Scientist: The target is a YdhG-like domain-containing protein from Pseudomonadota.

Target sequence: MVQSTLATVDAWMAALVPDRAPAFERLRALCQARLPGWVERMQWGMPGYAPAERDPVVSFNSQKNHIAFYAGPTAVARFADRLQGIDCGKGCVRYRRPSQIDFDVIAAMLDDIYARGETMC

Starting minibinder sequence: SIEFESRIFRIYVALDNLSDADHVSEAELDPVEQMIEDLEELVKNDPYATKYEKSLVADAKKDFKKIRKKKRAEAAAQ

Backbone model:
């Protein structure tokens, strides 16, 4: 049996289940707005962002049991006080429901990542 | 460094994927262990590696071992 893979972020977005789709639309919009000039592409089966043609340092995915925002351990640790009550791994924020997402915190995390990404170049 | 940042990022994406999966084989565990070991060696040999970077690798190694133990126990039970 042959399964197709989703080759573009647009196609990935179109395949989202309805209850999660609005949350990912906002996540994508924030990544695009807060990471100007960064490359958006599919990598590892999910949308990802990097300051150049490199492996992503920001991603999000619709996992079986959660909405995942992957920000790396530095950003997650720096924003721990604003993520109280949310299930966090060291490099990711796990939202069980779209209503748990505080998009102001997401935006602030992206600003932090972008600022550090500027200095990596 | 950007090299460190992308590698530690990839490791934690992989750890979340392993944690969320219903079934995990040794073929899926081994590459993640290799990523961690490679990064551990990188920071060990880097005179500019910070204590923070070294602690992140140590944490990743600890987190991987916890996940591996859980997934091996699940596999043995099936």
């Amino acid at each position: 049996m042959v399964q197709s893979t989703l080759a573009t972020v647009d196609a990935w977005m179109a395949a989202l289940v309805p209850d999660r789709a609005p949350a990912f639309e906002r996540l994508r919009a924030l990544c695009q707005a807060r990471l100007p000039g960064w490359v958006e592409r599919m990598q590892w089966g999910m949308p990802g962002y990097a300051p150049a043609e490199r492996d992503p340092v920001v991603s999000f995915n619709s996992q079986k049991n959660h909405i995942a925002f992957y920000a790396g351990p530095t950003a997650v640790a720096r924003f721990a006080d604003r993520l109280q009550g949310i299930d966090c791994g060291k490099g990711c924020v796990r939202y069980r429901r779209p209503s748990q997402i505080d998009f102001d915190v997401i935006a602030a995390m992206l600003d932090d990542i972008y600022a550090r990404g500027e200095t990596m170049c | 460094s950007i090299e460190f940042e992308s590698r530690i990022f990839r490791i934690y994406v992989a750890l979340d994927n392993l944690s969320d999966a219903d079934h995990v084989s040794e073929a899926e565990l081994d590459p993640v262990e290799q990523m961690i070991e490679d990064l551990e060696e990188l920071v060990k040999n880097d005179p500019y590696a910070t204590k923070y970077e070294k602690s992140l690798v140590a944490d990743a190694k600890k987190d991987f071992k916890k996940i591996r133990k859980k997934k091996r126990a699940e596999a043995a039970a099936q």

Colleague: All the structures and outcomes we discuss are computed predictions, with no experimental check behind them.

Scientist: The first design is p.Val13Lys. Val13, on the binder's first helix, rests against the target's Met46 and Tyr70. What does lysine do there?

Colleague: It is expected to reduce affinity sharply, so the starting sequence remains the reference, the best design so far and the one each new mutation builds on. Lys13 touches the target's Trp44, Met46 and Tyr70. Putting a charge among these largely nonpolar side chains probably strips it of water without offering a partner in return.

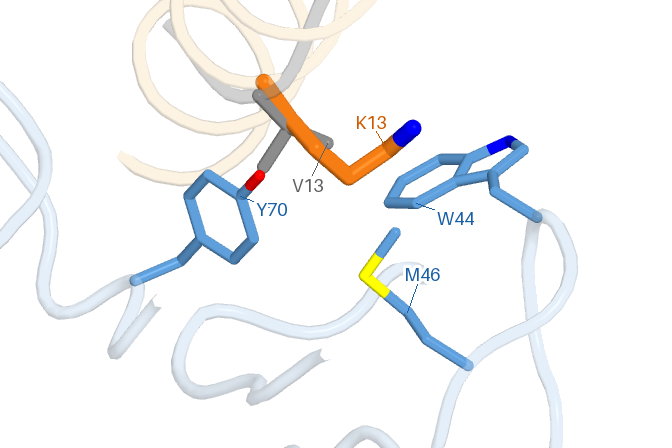
Binder p.Val13Lys beside target Trp44, Met46 and Tyr70, with the old side chain gray, the new one orange and target residues blue. Throughout, dashed lines are the polar contacts of just the one model drawn; the discussion ignores those that don't recur across predictions.

Scientist: On the binder's third helix, Tyr52 hydrogen-bonds to the target's Thr74. What about p.Tyr52Phe?

Colleague: That is predicted to be neutral and isn't kept. Lacking the hydroxyl, Phe52 only grazes Thr74, which suggests the hydrogen bond is worth little.

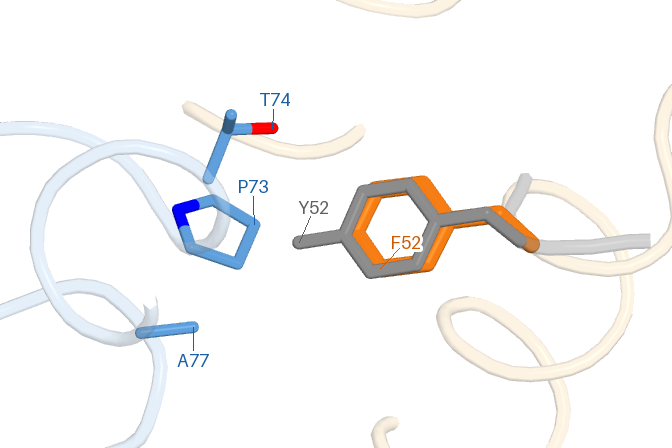
Binder p.Tyr52Phe with target Pro73, Thr74 and Ala77.

Scientist: Next is p.Asn17Gln in the first helix, where the asparagine hydrogen-bonds to the target's Gln63.

Colleague: It ranks higher and becomes the reference. Gln17 gives up that bond and lightly brushes the target's Trp44, Met46, Asn61, Gln63 and Tyr70. The longer amide may fit the space more comfortably, but such faint contacts don't really explain the gain.

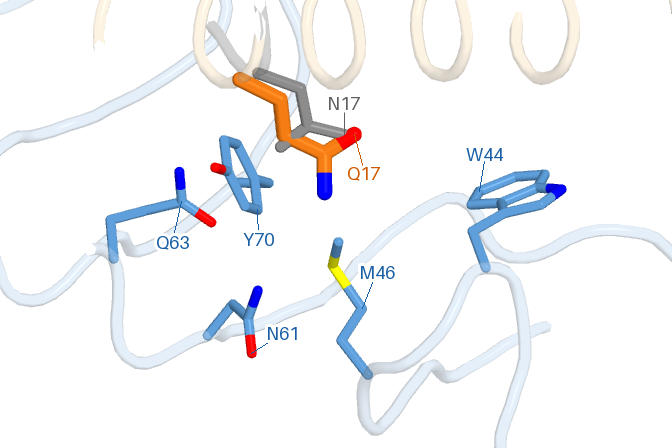
Binder p.Asn17Gln among target Trp44, Met46, Asn61, Gln63 and Tyr70.

Scientist: The binder's Tyr12, on the same helix, lies against the target's Pro73, Lys90 and Gly91. How does p.Tyr12Phe fare?

Colleague: Predicted affinity increases, and Phe12 joins Gln17 in the reference. The ring keeps the same neighbours, while the salt bridge to the target's Lys90 passes from the binder's Asp63 to its Asp59. Proline and the hydrocarbon stem of lysine may suit a plain ring, with no hydroxyl to satisfy.

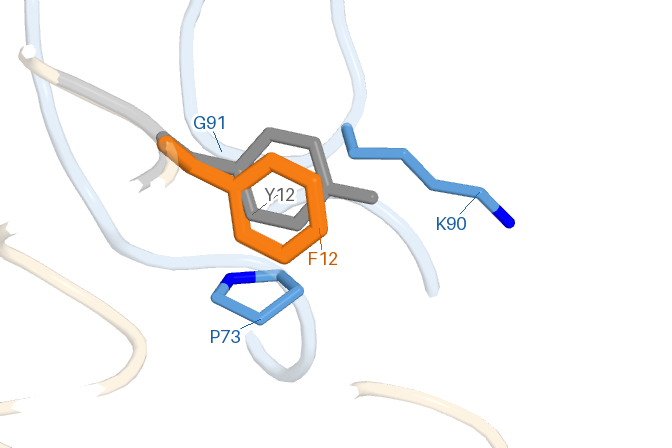
Binder p.Tyr12Phe against target Pro73, Lys90 and Gly91.

Scientist: Now p.Asp16His together with p.Gln17Leu. Asp16, in the first helix, hydrogen-bonds to the target's His66 and Tyr70, contacts Cys92 and forms a salt bridge with Arg94. The binder's Gln17 has just its light contacts.

Colleague: The pair is predicted to be deleterious, and neither is carried forward. His16 keeps the hydrogen bonds but meets Arg94 without a salt bridge, and Leu17 touches the target's Met1. Some packing elsewhere also goes, including binder Val13 against target Met46. The lost charge pair is a plausible cause, though either mutation could be responsible.

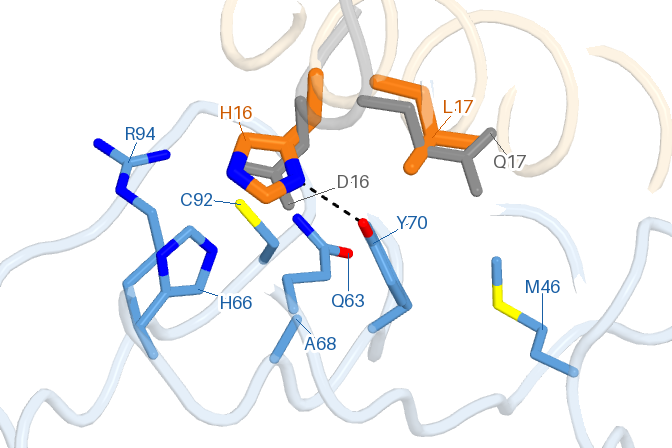
Binder p.Asp16His and p.Gln17Leu near target Met46, Gln63, His66, Tyr70, Cys92 and Arg94.

Scientist: Back at the binder's Val13, next to the target's Met46 and Tyr70, what does p.Val13Ile give?

Colleague: Predicted affinity is essentially unchanged, so the reference keeps valine. Ile13 holds both contacts and also reaches the target's Trp44. Lysine reaches it too, so being nonpolar seems to matter more here than the extra contact.

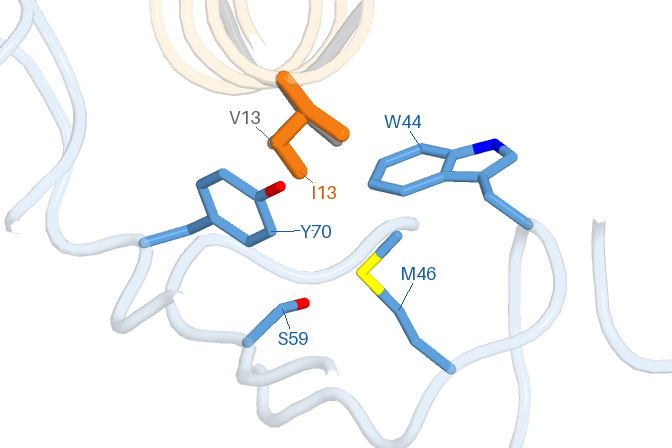
Binder p.Val13Ile with target Trp44, Met46, Ser59 and Tyr70.

Scientist: And p.Tyr52Arg, replacing the tyrosine that bonds to the target's Thr74?

Colleague: It ranks about level with the reference and is set aside. Arg52 also hydrogen-bonds to Thr74, and its positive charge apparently adds nothing.

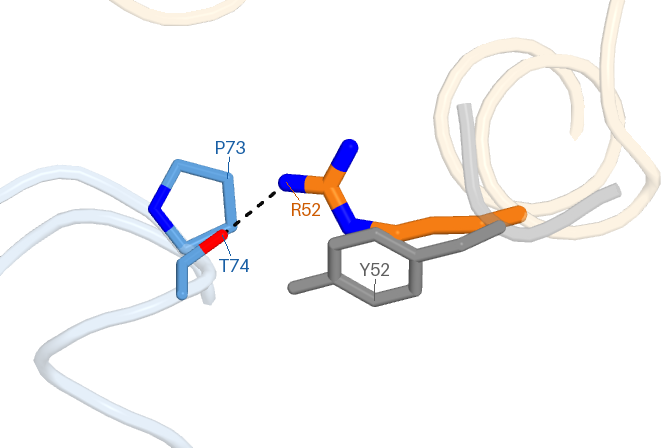
Binder p.Tyr52Arg beside target Pro73 and Thr74.

Scientist: The next design combines p.Phe9Leu and p.Val13Ile. Phe9, in the first helix, spreads over the target's Trp44, Pro56 through Ser59, and Tyr70 through Gly72. The binder's Val13 still sits against target Met46 and Tyr70.

Colleague: Together they are expected to enhance affinity, and both enter the reference. Leu9 touches only the target's Val57, Val58 and Tyr70, while Ile13 again adds target Trp44. Since p.Val13Ile alone is neutral on the same background, the gain points to leucine, by itself or in partnership with isoleucine. A smaller hydrophobic side chain may settle in with less strain than the rigid ring, despite touching less.

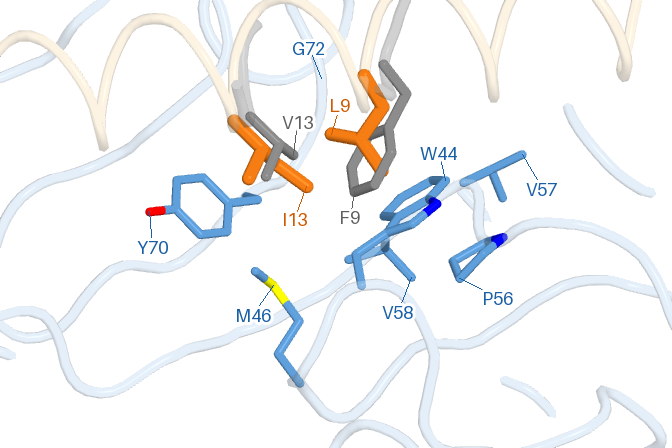
Binder p.Phe9Leu and p.Val13Ile with target Trp44, Met46, Pro56, Val57, Val58, Tyr70 and Gly72.

Scientist: The binder's neighbouring Ile8 leans on the target's Pro73. What happens with p.Ile8Tyr?

Colleague: Predicted affinity decreases steeply, and Ile8 stays. Tyr8 still meets Pro73, but the binder's Phe12 leaves that proline and picks up the target's Tyr70, Gly89 and Cys92, while binder Asp16 loses Cys92. The bulky ring probably disturbs how the helix is seated.

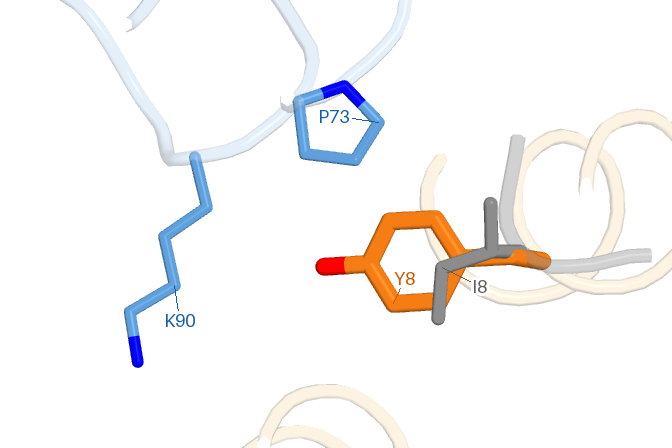
Binder p.Ile8Tyr near target Pro73 and Lys90.

Scientist: How about p.Arg10Ile? That first-helix arginine lies against the target's Trp44.

Colleague: The design ranks lower and is dropped. Ile10 touches Trp44 as well, so the contacts alone don't account for it. A long, positively charged side chain may suit the tryptophan ring better than a short, branched one.

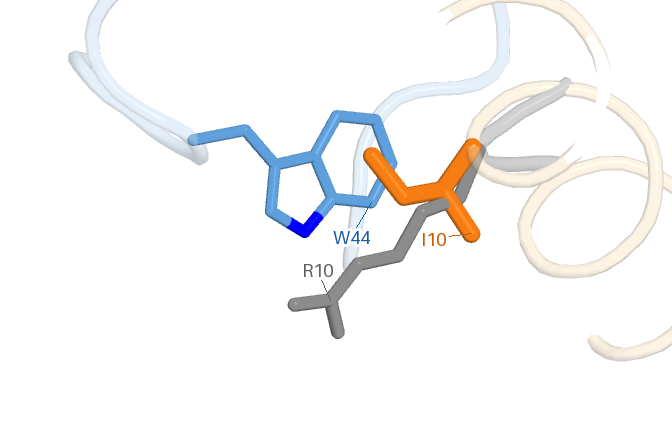
Binder p.Arg10Ile beside target Trp44.

Scientist: A helical turn earlier, the binder's Ser6 contacts the target's Asp55. What is the prediction for p.Ser6His?

Colleague: It is expected to reduce affinity, so serine remains. His6 still contacts Asp55, but the binder's Glu5 comes away from the target's Val57. There may be too little room for a ring without a small shift.

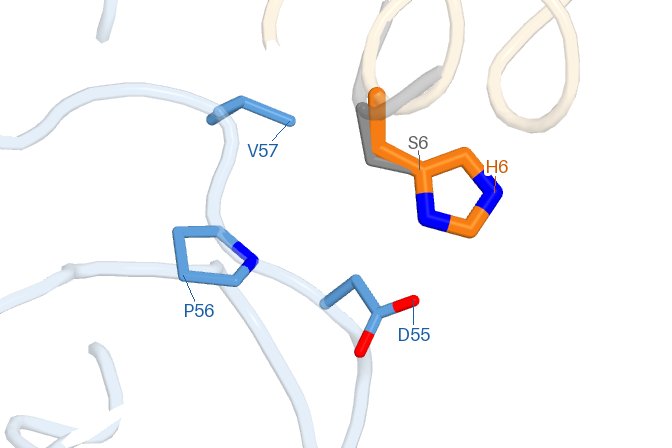
Binder p.Ser6His with target Asp55, Pro56 and Val57.

Scientist: Then p.Gln17Asp with p.Asp59Ala. Gln17 now skims the target's Met46, Asn61, Gln63 and Tyr70, and Asp59, on the binder's third helix, rests against target Lys90.

Colleague: This combination ranks lower, leaving the reference as it is. Ala59 still touches Lys90, and Asp17 just grazes Gln63. The binder's Asp16 also loses its hydrogen bonds to the target's His66 and Tyr70. An adjacent negative charge might unsettle it, but the effects of the two mutations can't be separated.

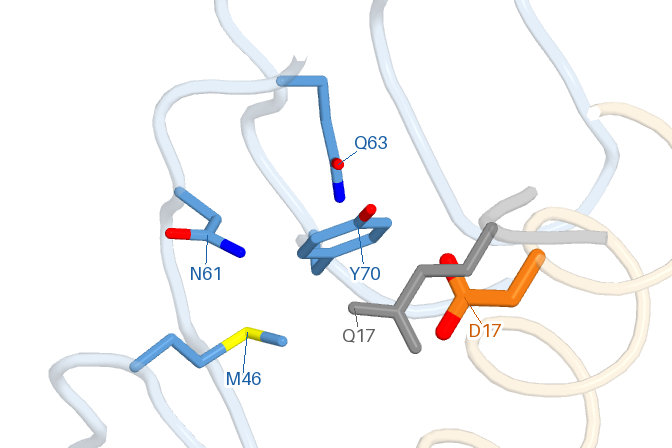
Binder p.Gln17Asp among target Met46, Asn61, Gln63 and Tyr70.

Scientist: What of p.Glu3Lys with p.Asp16Glu? Glu3, early in the first helix, hardly reaches the target's Arg54, while binder Asp16 has its network with target His66, Tyr70, Cys92 and Arg94.

Colleague: They are predicted to be strongly deleterious and aren't kept. Lys3 makes no lasting contact. Glu16 retains Tyr70 and the Arg94 salt bridge but loses His66 and Cys92, and the binder's Asp20 loses its bonds to the backbone of target Lys64 and Asn65. That suggests length matters at position 16 as well as charge, although the charge reversal at position 3 may contribute.

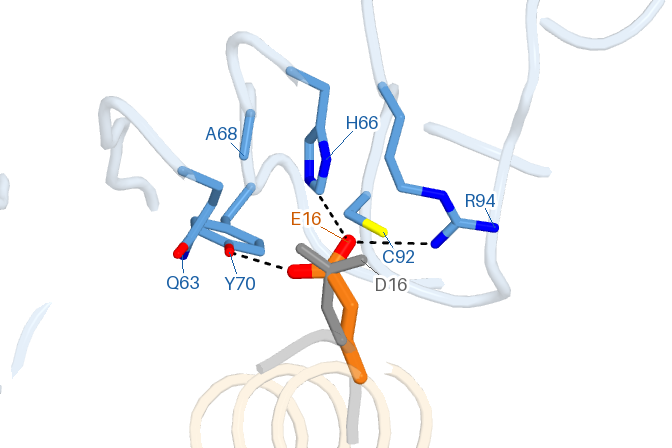
Binder p.Asp16Glu with target Gln63, His66, Ala68, Tyr70, Cys92 and Arg94.

Scientist: At the binder's amino terminus, Ser1 makes glancing contact with the target's Met120. Does p.Ser1Tyr change anything?

Colleague: Predicted affinity decreases, so Ser1 is retained. Tyr1 makes no firmer contact with Met120, and the binder's Glu5 loses the target's Val57. The cause isn't clear from those small changes.

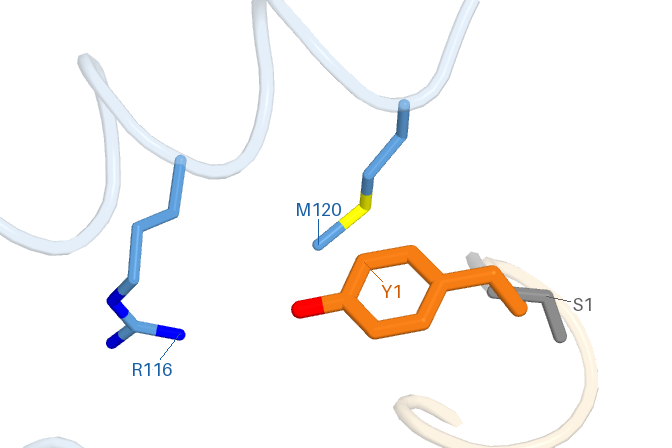
Binder p.Ser1Tyr near target Arg116 and Met120.

Scientist: Consider p.Phe12Leu with p.Gln17Gly. The phenylalanine covers the target's Pro73, Lys90 and Gly91, and the glutamine has its faint contacts around target Gln63.

Colleague: That design ranks far lower and is discarded. Leu12 keeps Pro73 and Lys90 but loses Gly91, and Gly17 only brushes the target's Met1. Leucine may cover this surface less well than a flat ring, and glycine tends to destabilize helices. Either or both could explain the drop.

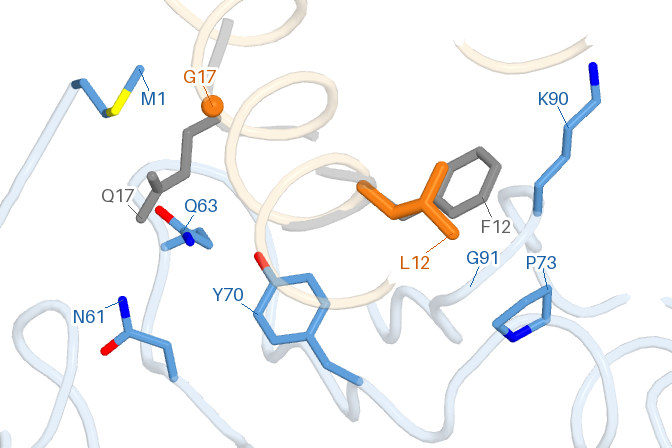
Binder p.Phe12Leu and p.Gln17Gly with target Met1, Asn61, Gln63, Tyr70, Pro73, Lys90 and Gly91.

Scientist: With p.Tyr52Glu, an acid replaces the tyrosine bonded to the target's Thr74. How does it compare?

Colleague: It is predicted to be neutral, and the reference stands. Glu52 has no stable contact with the target, again implying that this position contributes little. Binder Glu5 leaves target Val57 here too, so that loss alone is a poor explanation for the earlier declines.

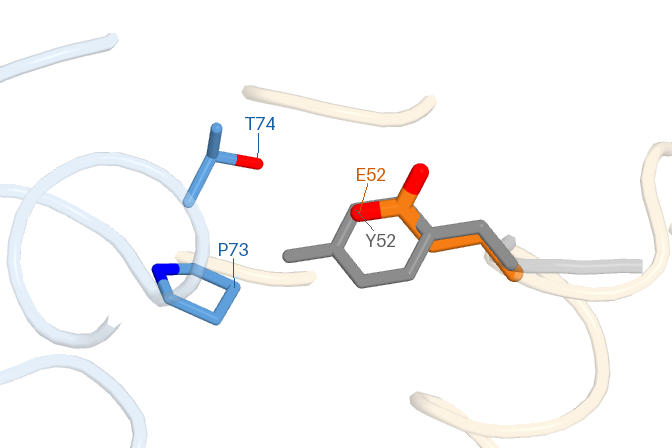
Binder p.Tyr52Glu beside target Pro73 and Thr74.

Scientist: Now p.Asp20Lys with p.Tyr52Phe. Asp20, late in the first helix, hydrogen-bonds to the backbone of the target's Lys64 and Asn65 and to the Asn65 side chain, and it touches His66. The binder's Tyr52 has its bond to target Thr74.

Colleague: The two are expected to reduce affinity greatly, and neither is adopted. Phe52 rests against Thr74. Lys20 loses the aspartate's bonds and brings a positive charge close to the target's Arg94. Binder Asp16 also loses its bond to target His66, and binder Asp22 its salt bridge with target Lys64. Since p.Tyr52Phe alone is neutral in the starting sequence, Lys20 is the likely cause, through repulsion and lost hydrogen bonds.

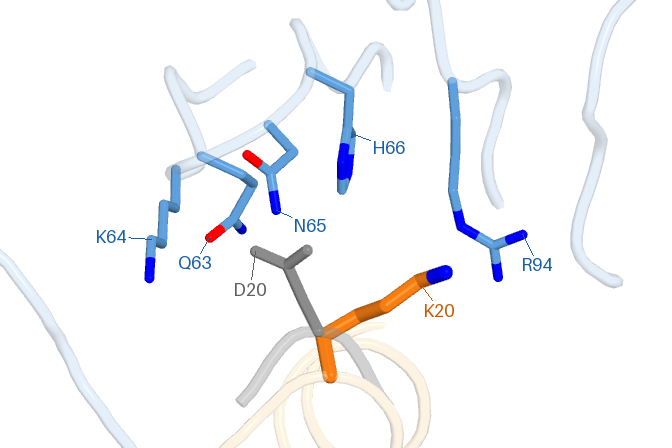
Binder p.Asp20Lys near target Gln63, Lys64, Asn65, His66 and Arg94.

Scientist: Which design comes out best overall?

Colleague: The one carrying p.Phe9Leu, p.Tyr12Phe, p.Val13Ile and p.Asn17Gln. It ranks far higher than the start, and its interface is predicted with confidence.

Its sequence is: SIEFESRILRIFIALDQLSDADHVSEAELDPVEQMIEDLEELVKNDPYATKYEKSLVADAKKDFKKIRKKKRAEAAAQ

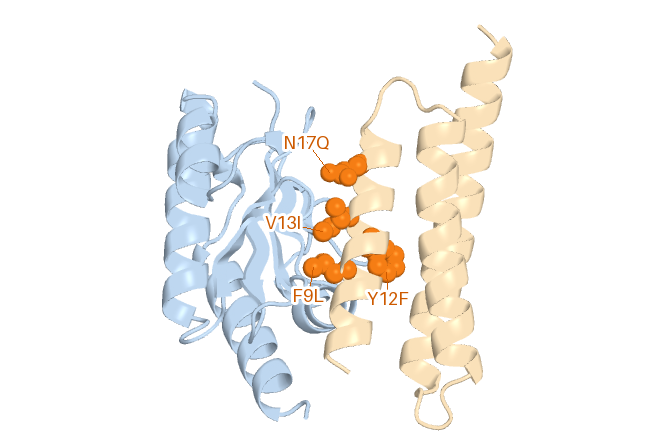
The whole final complex, with the target pale blue, the binder pale orange and side chains that differ from the start as orange spheres.

Scientist: So what does this target want from a binder?

Colleague: The predictions favor a first helix that offers a hydrophobic face followed by an acidic end. On that face, they favor the aliphatic Leu9 against the target's Val57, Val58 and Tyr70, the aromatic Phe12 over the target's Pro73, Lys90 and Gly91, and a branched nonpolar residue at 13 by the target's Met46. Around these, the binder does best with a small Ser6, a compact Ile8, Arg10 beside target Trp44, and the neutral amide Gln17.

At the acidic end, they favor aspartate at binder positions 16 and 20, facing the target's Arg94, Tyr70 and the loop from Lys64 to His66, though that evidence comes from paired mutations. Binder position 52 tolerates aromatic, basic and acidic side chains alike.

They argue against lysine at binder positions 13 or 20, bulky rings at 1, 6 or 8, and, less certainly, a longer acid at 16 or glycine at 17. Throughout, they seem to reward a matching size and charge more than additional contact.